The target is a pyridoxamine 5'-phosphate oxidase from Chloroflexota, possibly just one domain of it. The site is a surface where a short helix lies beside several strands and loops, and the binder is a nanobody. All structures here are modelled, so every effect on binding is a prediction and not a measurement.

Target sequence: MWSSARLTEYIQRRLLQEKIIWVATVRPNGAPHLTPVWFVWHADRLYICISPTSRKARNLASNPRVALSLEDGRNVVIVEGVAEPANSEERASVAALFLDKYDWDILTDTTYTLLLRIVPEKFMAWGDEAQAEQNKKEVDKR

Starting nanobody: EVQLVESGGGLVQAGGSLRLSCVASGITIGGNSMAWYRQPPGNERDWVATISDDGTNYADSVKGRFTVSRDNAKNTLYLQMNSLEPEDTATYYCWDWYNAIWGQGTLVTVSS

In silico complex, binder last:
């Protein structure tokens, strides 16, 4: 676990701002599967709304471990964690975030009906922007 | 109506064992993906184990100590918990992936 308060803020800003995240899941035979999804970051959780018959949903049904990466390969943000069902009580607030971010009303969608939340276990970030955030923390200490 | 009912929780001393059951009605657990989750007091729900036709998967914290299994004839999911530790104290829930249904939970308390 990294402990930089500024680096944590950096990762959260990227997750709030970025529109696409790539999701890696594991097929039953161990083969990787990788697809892009829309997502929202809320209350220290990452939410995706997917088709329950999709390959990623089937993969997560047998192995809920997931890795996710934002698109920028120079300023990298990666999240590793476990996918689980979203609580019914948070569904309305999460739906409002999807509507705001993507003009997408997940409550009325009949195809993408499975709302999952990813509970992060590890964050990784590197690149010039992440280094700049770390340098600001070191200067502020001295 | 789809229902999942957990049972078998209780108070147990560290090092002990418990077996939890989750009886399903309104669905067939064979061919399904079923999971156990747990919610420690004051914390969020954590994934524990998953069983499907493709096999089983476990969280690192319970691997080697816990075993998930099912009896399709009884439509029942099991969690055998051995070598219990105080940090295993939680309410344990079963989860049906395809129907998106949680059970009501059963409390496990592990005393030191």
């Amino acid at each position: 676990m990294w402990s930089s308060a500024r680096l944590t803020e950096y990762i959260q800003r990227r997750l709030l701002q970025e529109k696409i995240i790539w999701v890696a899941t594991v097929r039953p035979n161990g083969a990787p599967h990788l697809t892009p999804v829309w997502f929202v970051w809320h209350a220290d959780r990452l939410y995706i709304c997917i088709s329950p018959t999709s390959r990623k949903a089937r993969n997560l049904a047998s192995n809920p471990r997931v890795a996710l990466s934002l698109e920028d390969g120079r300023n990298v943000v990666i999240v590793e964690g476990v996918a689980e069902p979203a609580n019914s009580e948070e569904r309305a607030s999460v739906a409002a975030l999807f509507l705001d971010k993507y003009d997408w009303d997940i409550l009325t969608d009949t195809t993408y009906t499975l709302l999952l939340r990813i509970v992060p276990e590890k964050f990784m970030a590197w690149g010039d922007e992440a280094q700049a955030e770390q340098n600001k923390k070191e200067v502020d200490k001295r | 109506e789809v229902q999942l009912v957990e049972s078998g929780g209780g108070l147990v001393q560290a090092g002990g064992s418990l077996r939890l059951s989750c009886v399903a009605s309104g669905i067939t657990i064979g061919g399904n993906s079923m999971a156990w989750y747990r919610q420690p007091p004051g914390n969020e729900r954590d994934w524990v184990a998953t069983i499907s036709d493709d096999g089983t998967n476990y969280a690192d914290s319970v691997k080697g100590r816990f075993t998930v299994s099912r009896d399709n004839a009884k439509n029942t999911l099991y969690l055998q918990m051995n070598s219990l530790e105080p940090e295993d104290t939680a309410t344990y829930y079963c989860w049906d992936w395809y129907n998106a249904i949680w059970g009501q939970g059963t409390l496990v308390t592990v005393s030191s």

Numbering is sequential along each chain and follows no antibody scheme. The site includes the target's helix from A57 to S62, strand residues such as P85, L114 and L116, and loop residues such as P28 and P64.

In the starting complex, the binder's CDR3 sets W95 against target P85 and W97 against target L60, A61, L114 and L116. Binder S33 in CDR1 and N57 in CDR2 hydrogen-bond to the backbone at the end of the helix. The framework also takes part, with binder E44 forming salt bridges to target R45 and R117. Each trial mutates the working design, meaning the best one so far, and is judged against it.

Trial 1 makes D54Y+N57T in CDR2, and predicted affinity decreases sharply. Binder D54 originally rests on target P28, while N57 touches target N63 and hydrogen-bonds to the backbone of S62. The mutant cannot be placed reliably on the target, so its contacts are unknown and neither mutation can be singled out.

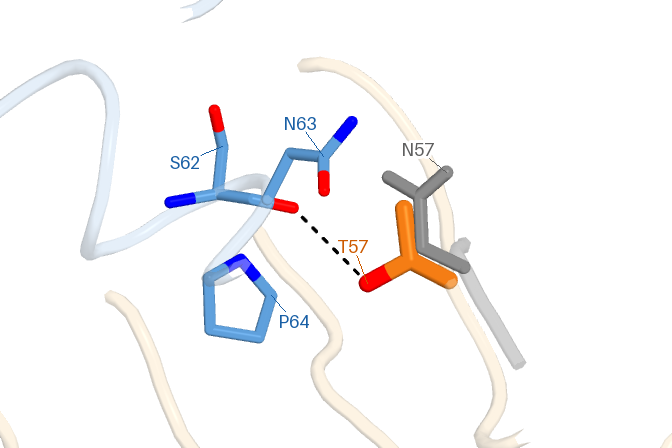
Binder N57T, with the old side chain in gray, the new one in orange, and target S62, N63 and P64 in blue. These views use one predicted model apiece and draw its polar contacts as dashes; the text goes by what most predictions agree on, which may be fewer bonds.

Trial 2, S33W+Y58G, is predicted to destabilize the complex greatly. Binder S33 lies against target A61 and bonds to its backbone, and the backbone of binder Y58 bonds to target R65. No dependable arrangement emerges for the mutant. Tryptophan may crowd the helix, or glycine may loosen CDR2.

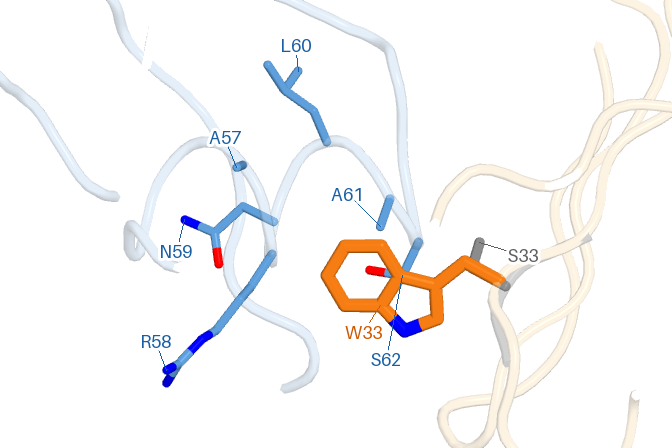
Binder S33W laid onto the earlier pose, beside target A57 through S62.

With T50K+N57R in trial 3, the modelled interaction gets much weaker. Both CDR2 residues start as short polar side chains contacting target S62, and both become long and positively charged. The end of the helix may not accommodate that combination, although the mutant's position is too uncertain to tell.

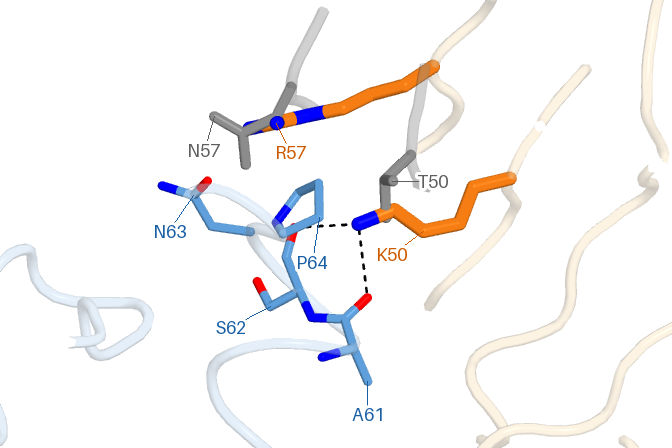
Binder T50K+N57R near target A61, S62, N63 and P64.

Trial 4 introduces G31D+N57Y, and predicted affinity increases. Binder position 31, in CDR1, has no lasting contact before or after. Y57 gives up the asparagine's hydrogen bond and lies against target P28 and S62. The nanobody also shifts: binder T50 takes over from S33 in bonding to the backbone of target A61, and binder Y37 moves from target E84 to P85. An aromatic ring against proline is a plausible source of the gain, but the mutations are not separated here. Both enter the working design.

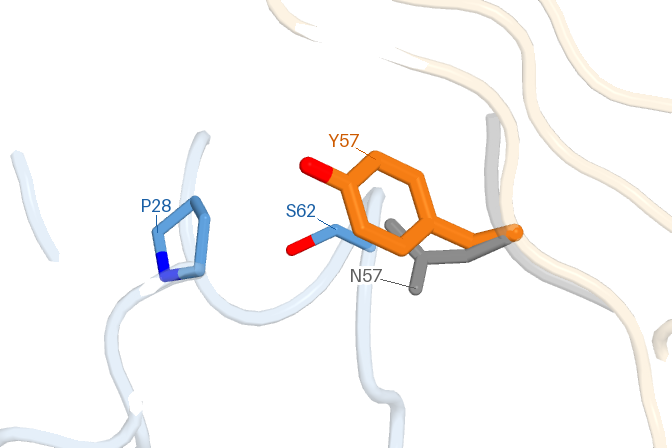
Binder N57Y with target P28 and S62, the old binder laid onto the new pose.

Trial 5 tests W97E, and the predicted effect is strongly negative. In the working design this CDR3 tryptophan covers target L60, A61, P85, L114 and L116, whereas the glutamate mutant has no trustworthy placement. A charged carboxylate is costly to bury and probably cannot replace a broad ring on such a nonpolar patch.

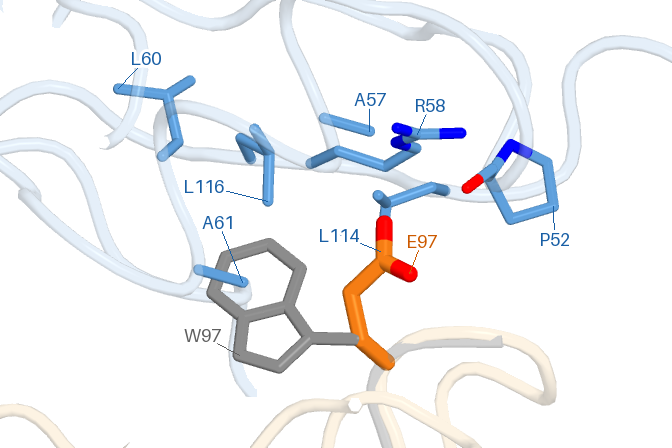
Binder W97E laid onto the earlier pose, among target residues including L60, A61, L114 and L116.

In trial 6, W95F makes the modelled interaction much stronger. The phenylalanine keeps the tryptophan's contacts with target P85 and L114, and new ones appear elsewhere. Binder D53 forms a salt bridge with target R58, binder W97 reaches target A57, and binder W102 meets target N87. The smaller ring in CDR3 may let the surrounding surfaces settle together. W95F is carried forward with G31D+N57Y.

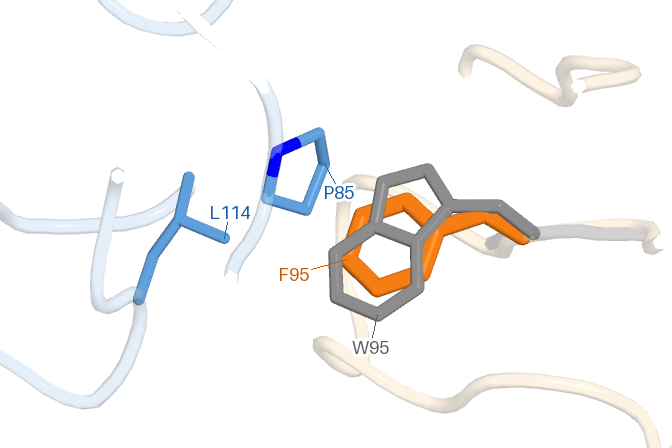
Binder W95F beside target P85 and L114.

Trial 7 pairs S33E+A100D, and predicted affinity decreases steeply. Binder S33, which only grazes target A61, becomes a glutamate that forms a salt bridge with target R58. In CDR3, D100 keeps the alanine's contact with target L114 and pairs with target R91. At target N87, binder R45 gains a hydrogen bond while W102 loses contact. New salt bridges need not help, perhaps because they fail to repay the cost of stripping water from the charges.

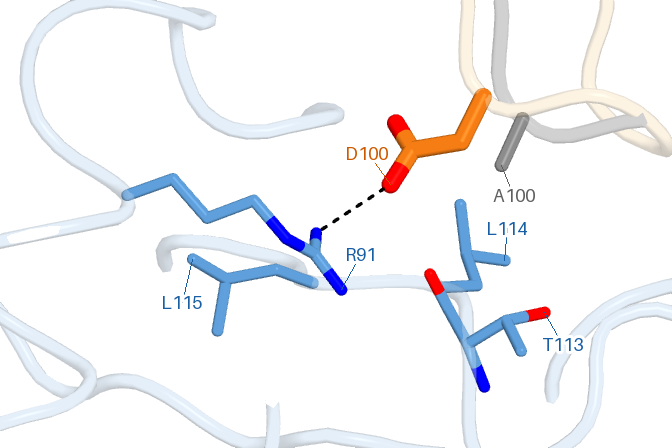
Binder A100D with target R91, T113, L114 and L115.

For D54T+F95Y in trial 8, the predicted effect is large and negative. The mutations remove the charge that pairs binder D54 with target R58 and add a hydroxyl to the ring facing target P85 and L114. Either could matter, and the mutant complex is too uncertain to interpret.

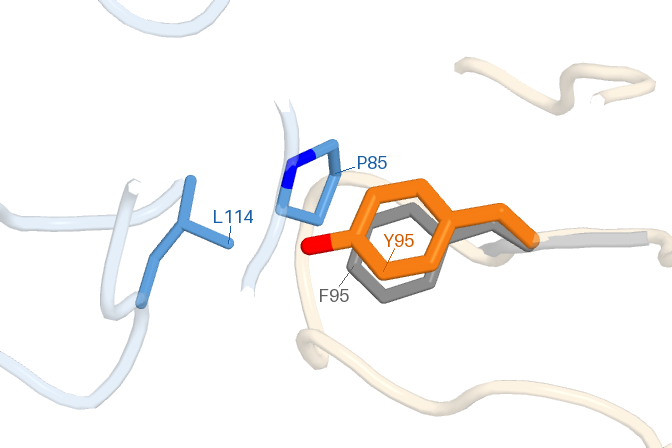
Binder F95Y laid onto the earlier pose, next to target P85 and L114.

Trial 9, Y57F+Y98V, leaves predicted affinity about the same. F57 lies against target P28 and S62 as the tyrosine does. In CDR3, Y98 contacts target T53, whereas V98 merely brushes target P52. Neither the hydroxyl at 57 nor the ring at 98 appears essential, but with no gain the working design keeps both tyrosines.

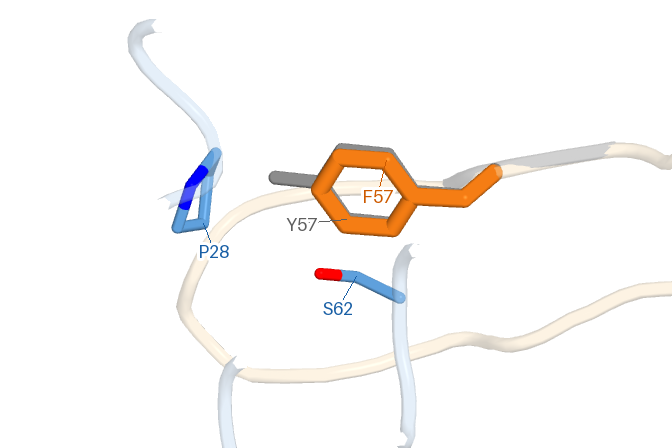
Binder Y57F beside target P28 and S62.

Trial 10 makes Y98W, and the modelled interaction gets weaker. The old and new rings both rest on target T53, so the contacts do not explain the loss. The larger ring may simply fit less comfortably beside this loop.

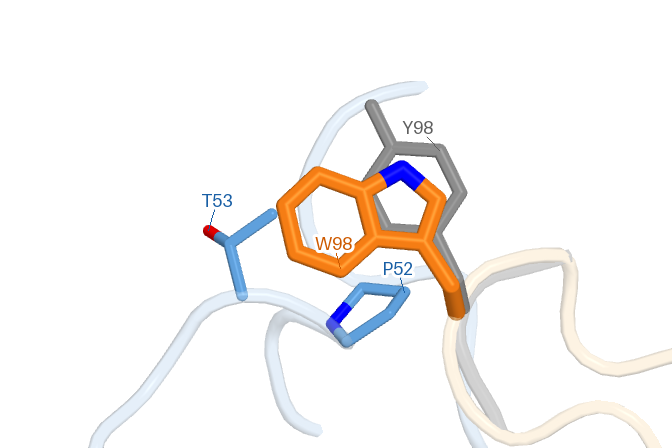
Binder Y98W near target P52 and T53.

A100V, in trial 11, has an essentially neutral predicted effect. Valine retains the alanine's contact with target L114 and also reaches target P52. There seems to be room for a slightly larger nonpolar side chain, but filling it brings no clear benefit, and A100 stays.

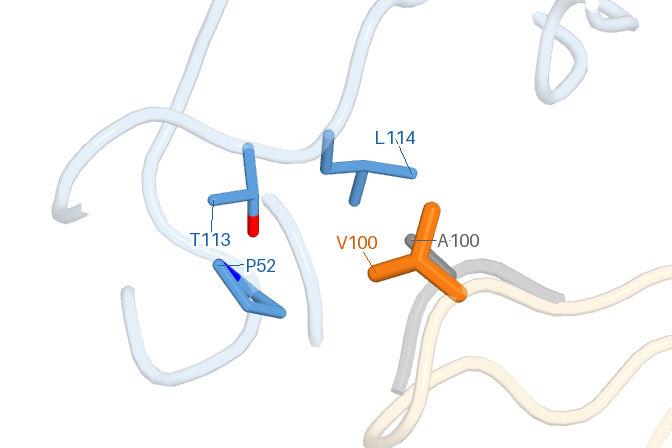
Binder A100V with target P52, T113 and L114.

Trial 12 combines D53K+Y57R and is predicted to destabilize the complex. K53 loses the aspartate's salt bridge to target R58 and finds no stable partner. Binder R57 hydrogen-bonds to the backbone of target S62 but lacks the ring's contact with P28. Nearby, binder W47 leaves target S62 and P64, and binder T50 loses its bond to target A61. The contacts gained elsewhere apparently do not compensate.

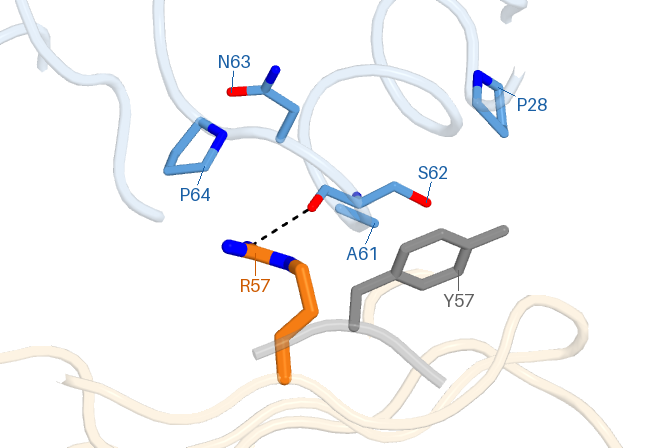
Binder Y57R with target P28 and A61 through P64.

Trial 13 tests Y57F alone, and the modelled interaction is practically unchanged. The ring still meets target P28 and S62, which supports the view that the hydroxyl is dispensable. Notice that binder D53 loses its salt bridge to target R58 while binder D54 gains contact with target P28, so that bridge seems not to be essential either. The working design retains Y57.

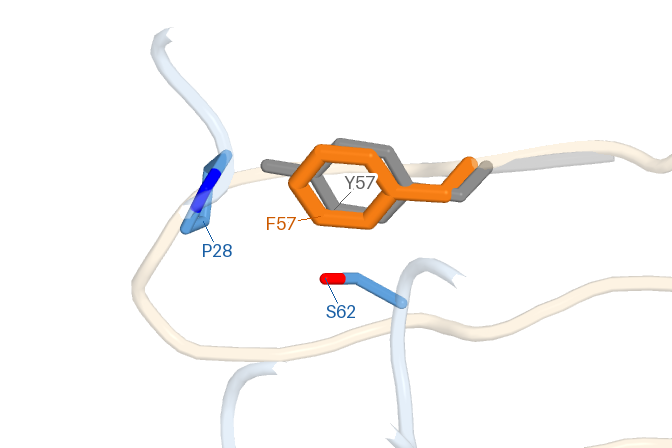
Binder Y57F with target P28 and S62.

With D53N+F95W in trial 14, predicted affinity decreases greatly. The neutral N53 loses the pairing with target R58. W95 still touches target P85 and L114, but binder W97 and W102 let go of target A57 and N87, respectively. These are the contacts gained in trial 6, so restoring tryptophan probably accounts for much of the loss, with the share of D53N unknown.

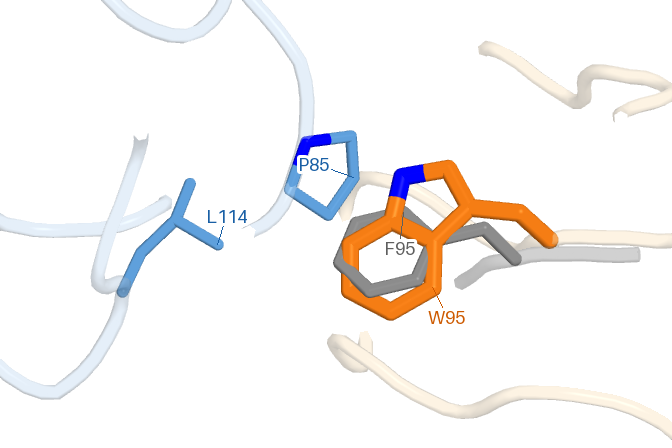
Binder F95W beside target P85 and L114.

Trial 15 makes Y57P+F95L, with a strongly negative predicted effect. P57 touches target N63 in place of P28 and S62, and L95 keeps target P85 but misses L114. The nanobody shifts, and its S33 again replaces T50 in bonding to target A61. Two aromatic rings disappear together and proline also constrains the backbone, so the cause cannot be narrowed down.

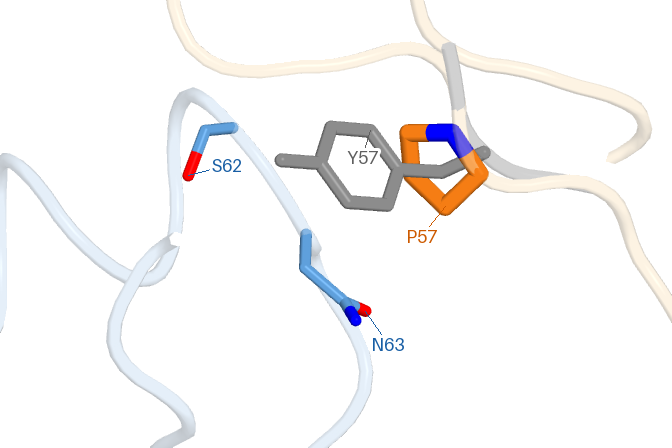
Binder Y57P near target S62 and N63, the old binder laid onto the new pose.

In trial 16, Y57I makes the modelled interaction far weaker. Isoleucine keeps the contact with target S62 but not with P28. Binder W47 and T50 lose packing against the helix, and binder D53 loses its salt bridge. Since phenylalanine is tolerated here, a flat ring seems to supply a reach and shape that a branched nonpolar side chain cannot.

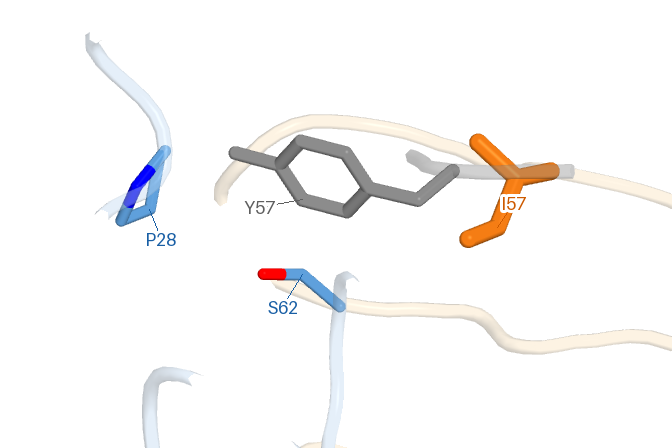
Binder Y57I beside target P28 and S62.

Trial 17, D53S+D54R, is predicted to destabilize the complex severely. Both aspartates pair with target R58 in the working design. Afterwards S53 has no persistent contact, and R54 sits close to another positive charge, target R55. Exchanging attraction for repulsion is a likely explanation, though the two mutations are not tested apart.

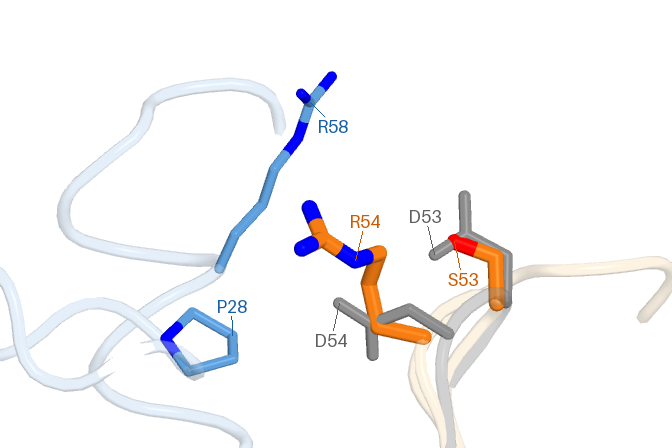
Binder D53S+D54R with target P28 and R58.

Trial 18 tests F95Y alone, and predicted affinity decreases sharply. The ring still contacts target P85 and L114, while at target N87 binder W102 loses contact and binder R45 gains a hydrogen bond. The only chemical difference is a hydroxyl, which may be too bulky or too polar for this spot. This mutation could by itself account for the outcome of trial 8.

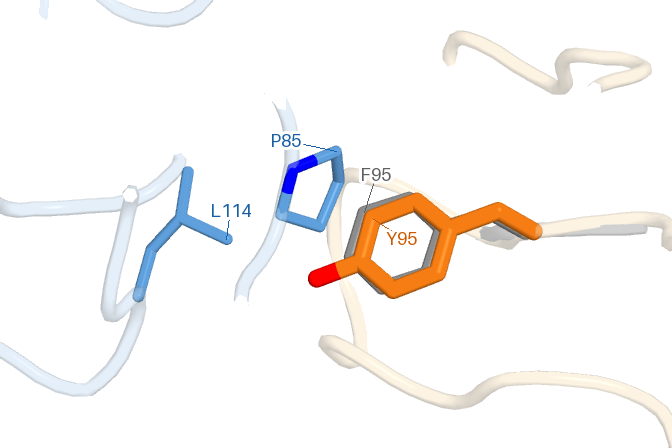
Binder F95Y beside target P85 and L114.

The best design overall comes from trial 6 and carries G31D+N57Y+W95F. Its interface is modelled with confidence, and its predicted affinity is much higher than that of the starting nanobody.

Final sequence: EVQLVESGGGLVQAGGSLRLSCVASGITIGDNSMAWYRQPPGNERDWVATISDDGTYYADSVKGRFTVSRDNAKNTLYLQMNSLEPEDTATYYCFDWYNAIWGQGTLVTVSS

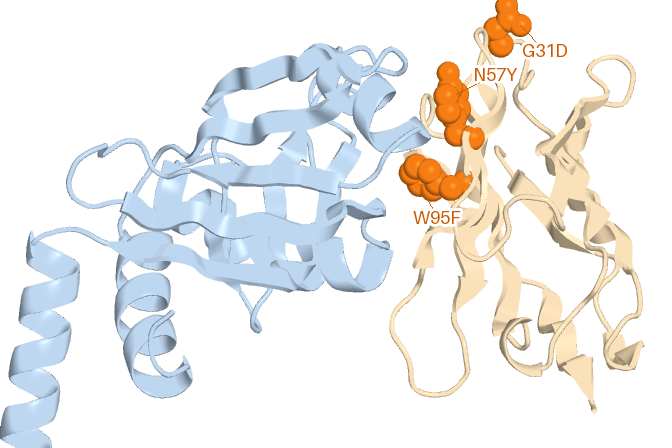
The whole final complex, with the target in pale blue, the binder in pale orange, and the side chains that differ from the start as orange spheres.

The predictions favor a binder that covers this target's nonpolar surface with aromatic rings of well-matched size. Binder position 97 suits a broad tryptophan spanning the helix and target P85, L114 and L116. Position 95 favors phenylalanine over both tryptophan and tyrosine, and position 57 takes tyrosine or phenylalanine against target P28 and S62. Binder position 100 accepts alanine or valine, and position 98 appears to tolerate a smaller side chain but fares worse with tryptophan.

Around these rings, the favored design keeps the acidic binder residues D53 and D54 facing target R58, although neither is mutated alone, and the small polar T50 bonded to the backbone of target A61. Its framework adds Y37 and W102 against target P85, W47 against target S62 and P64, and E44 paired with target R45 and R117. The predictions argue against an acid at binder position 97, anything larger than phenylalanine at 95, and isoleucine at 57. Less directly, through paired mutations, they also discourage positive charges in CDR2 and acids added together at binder positions 33 and 100.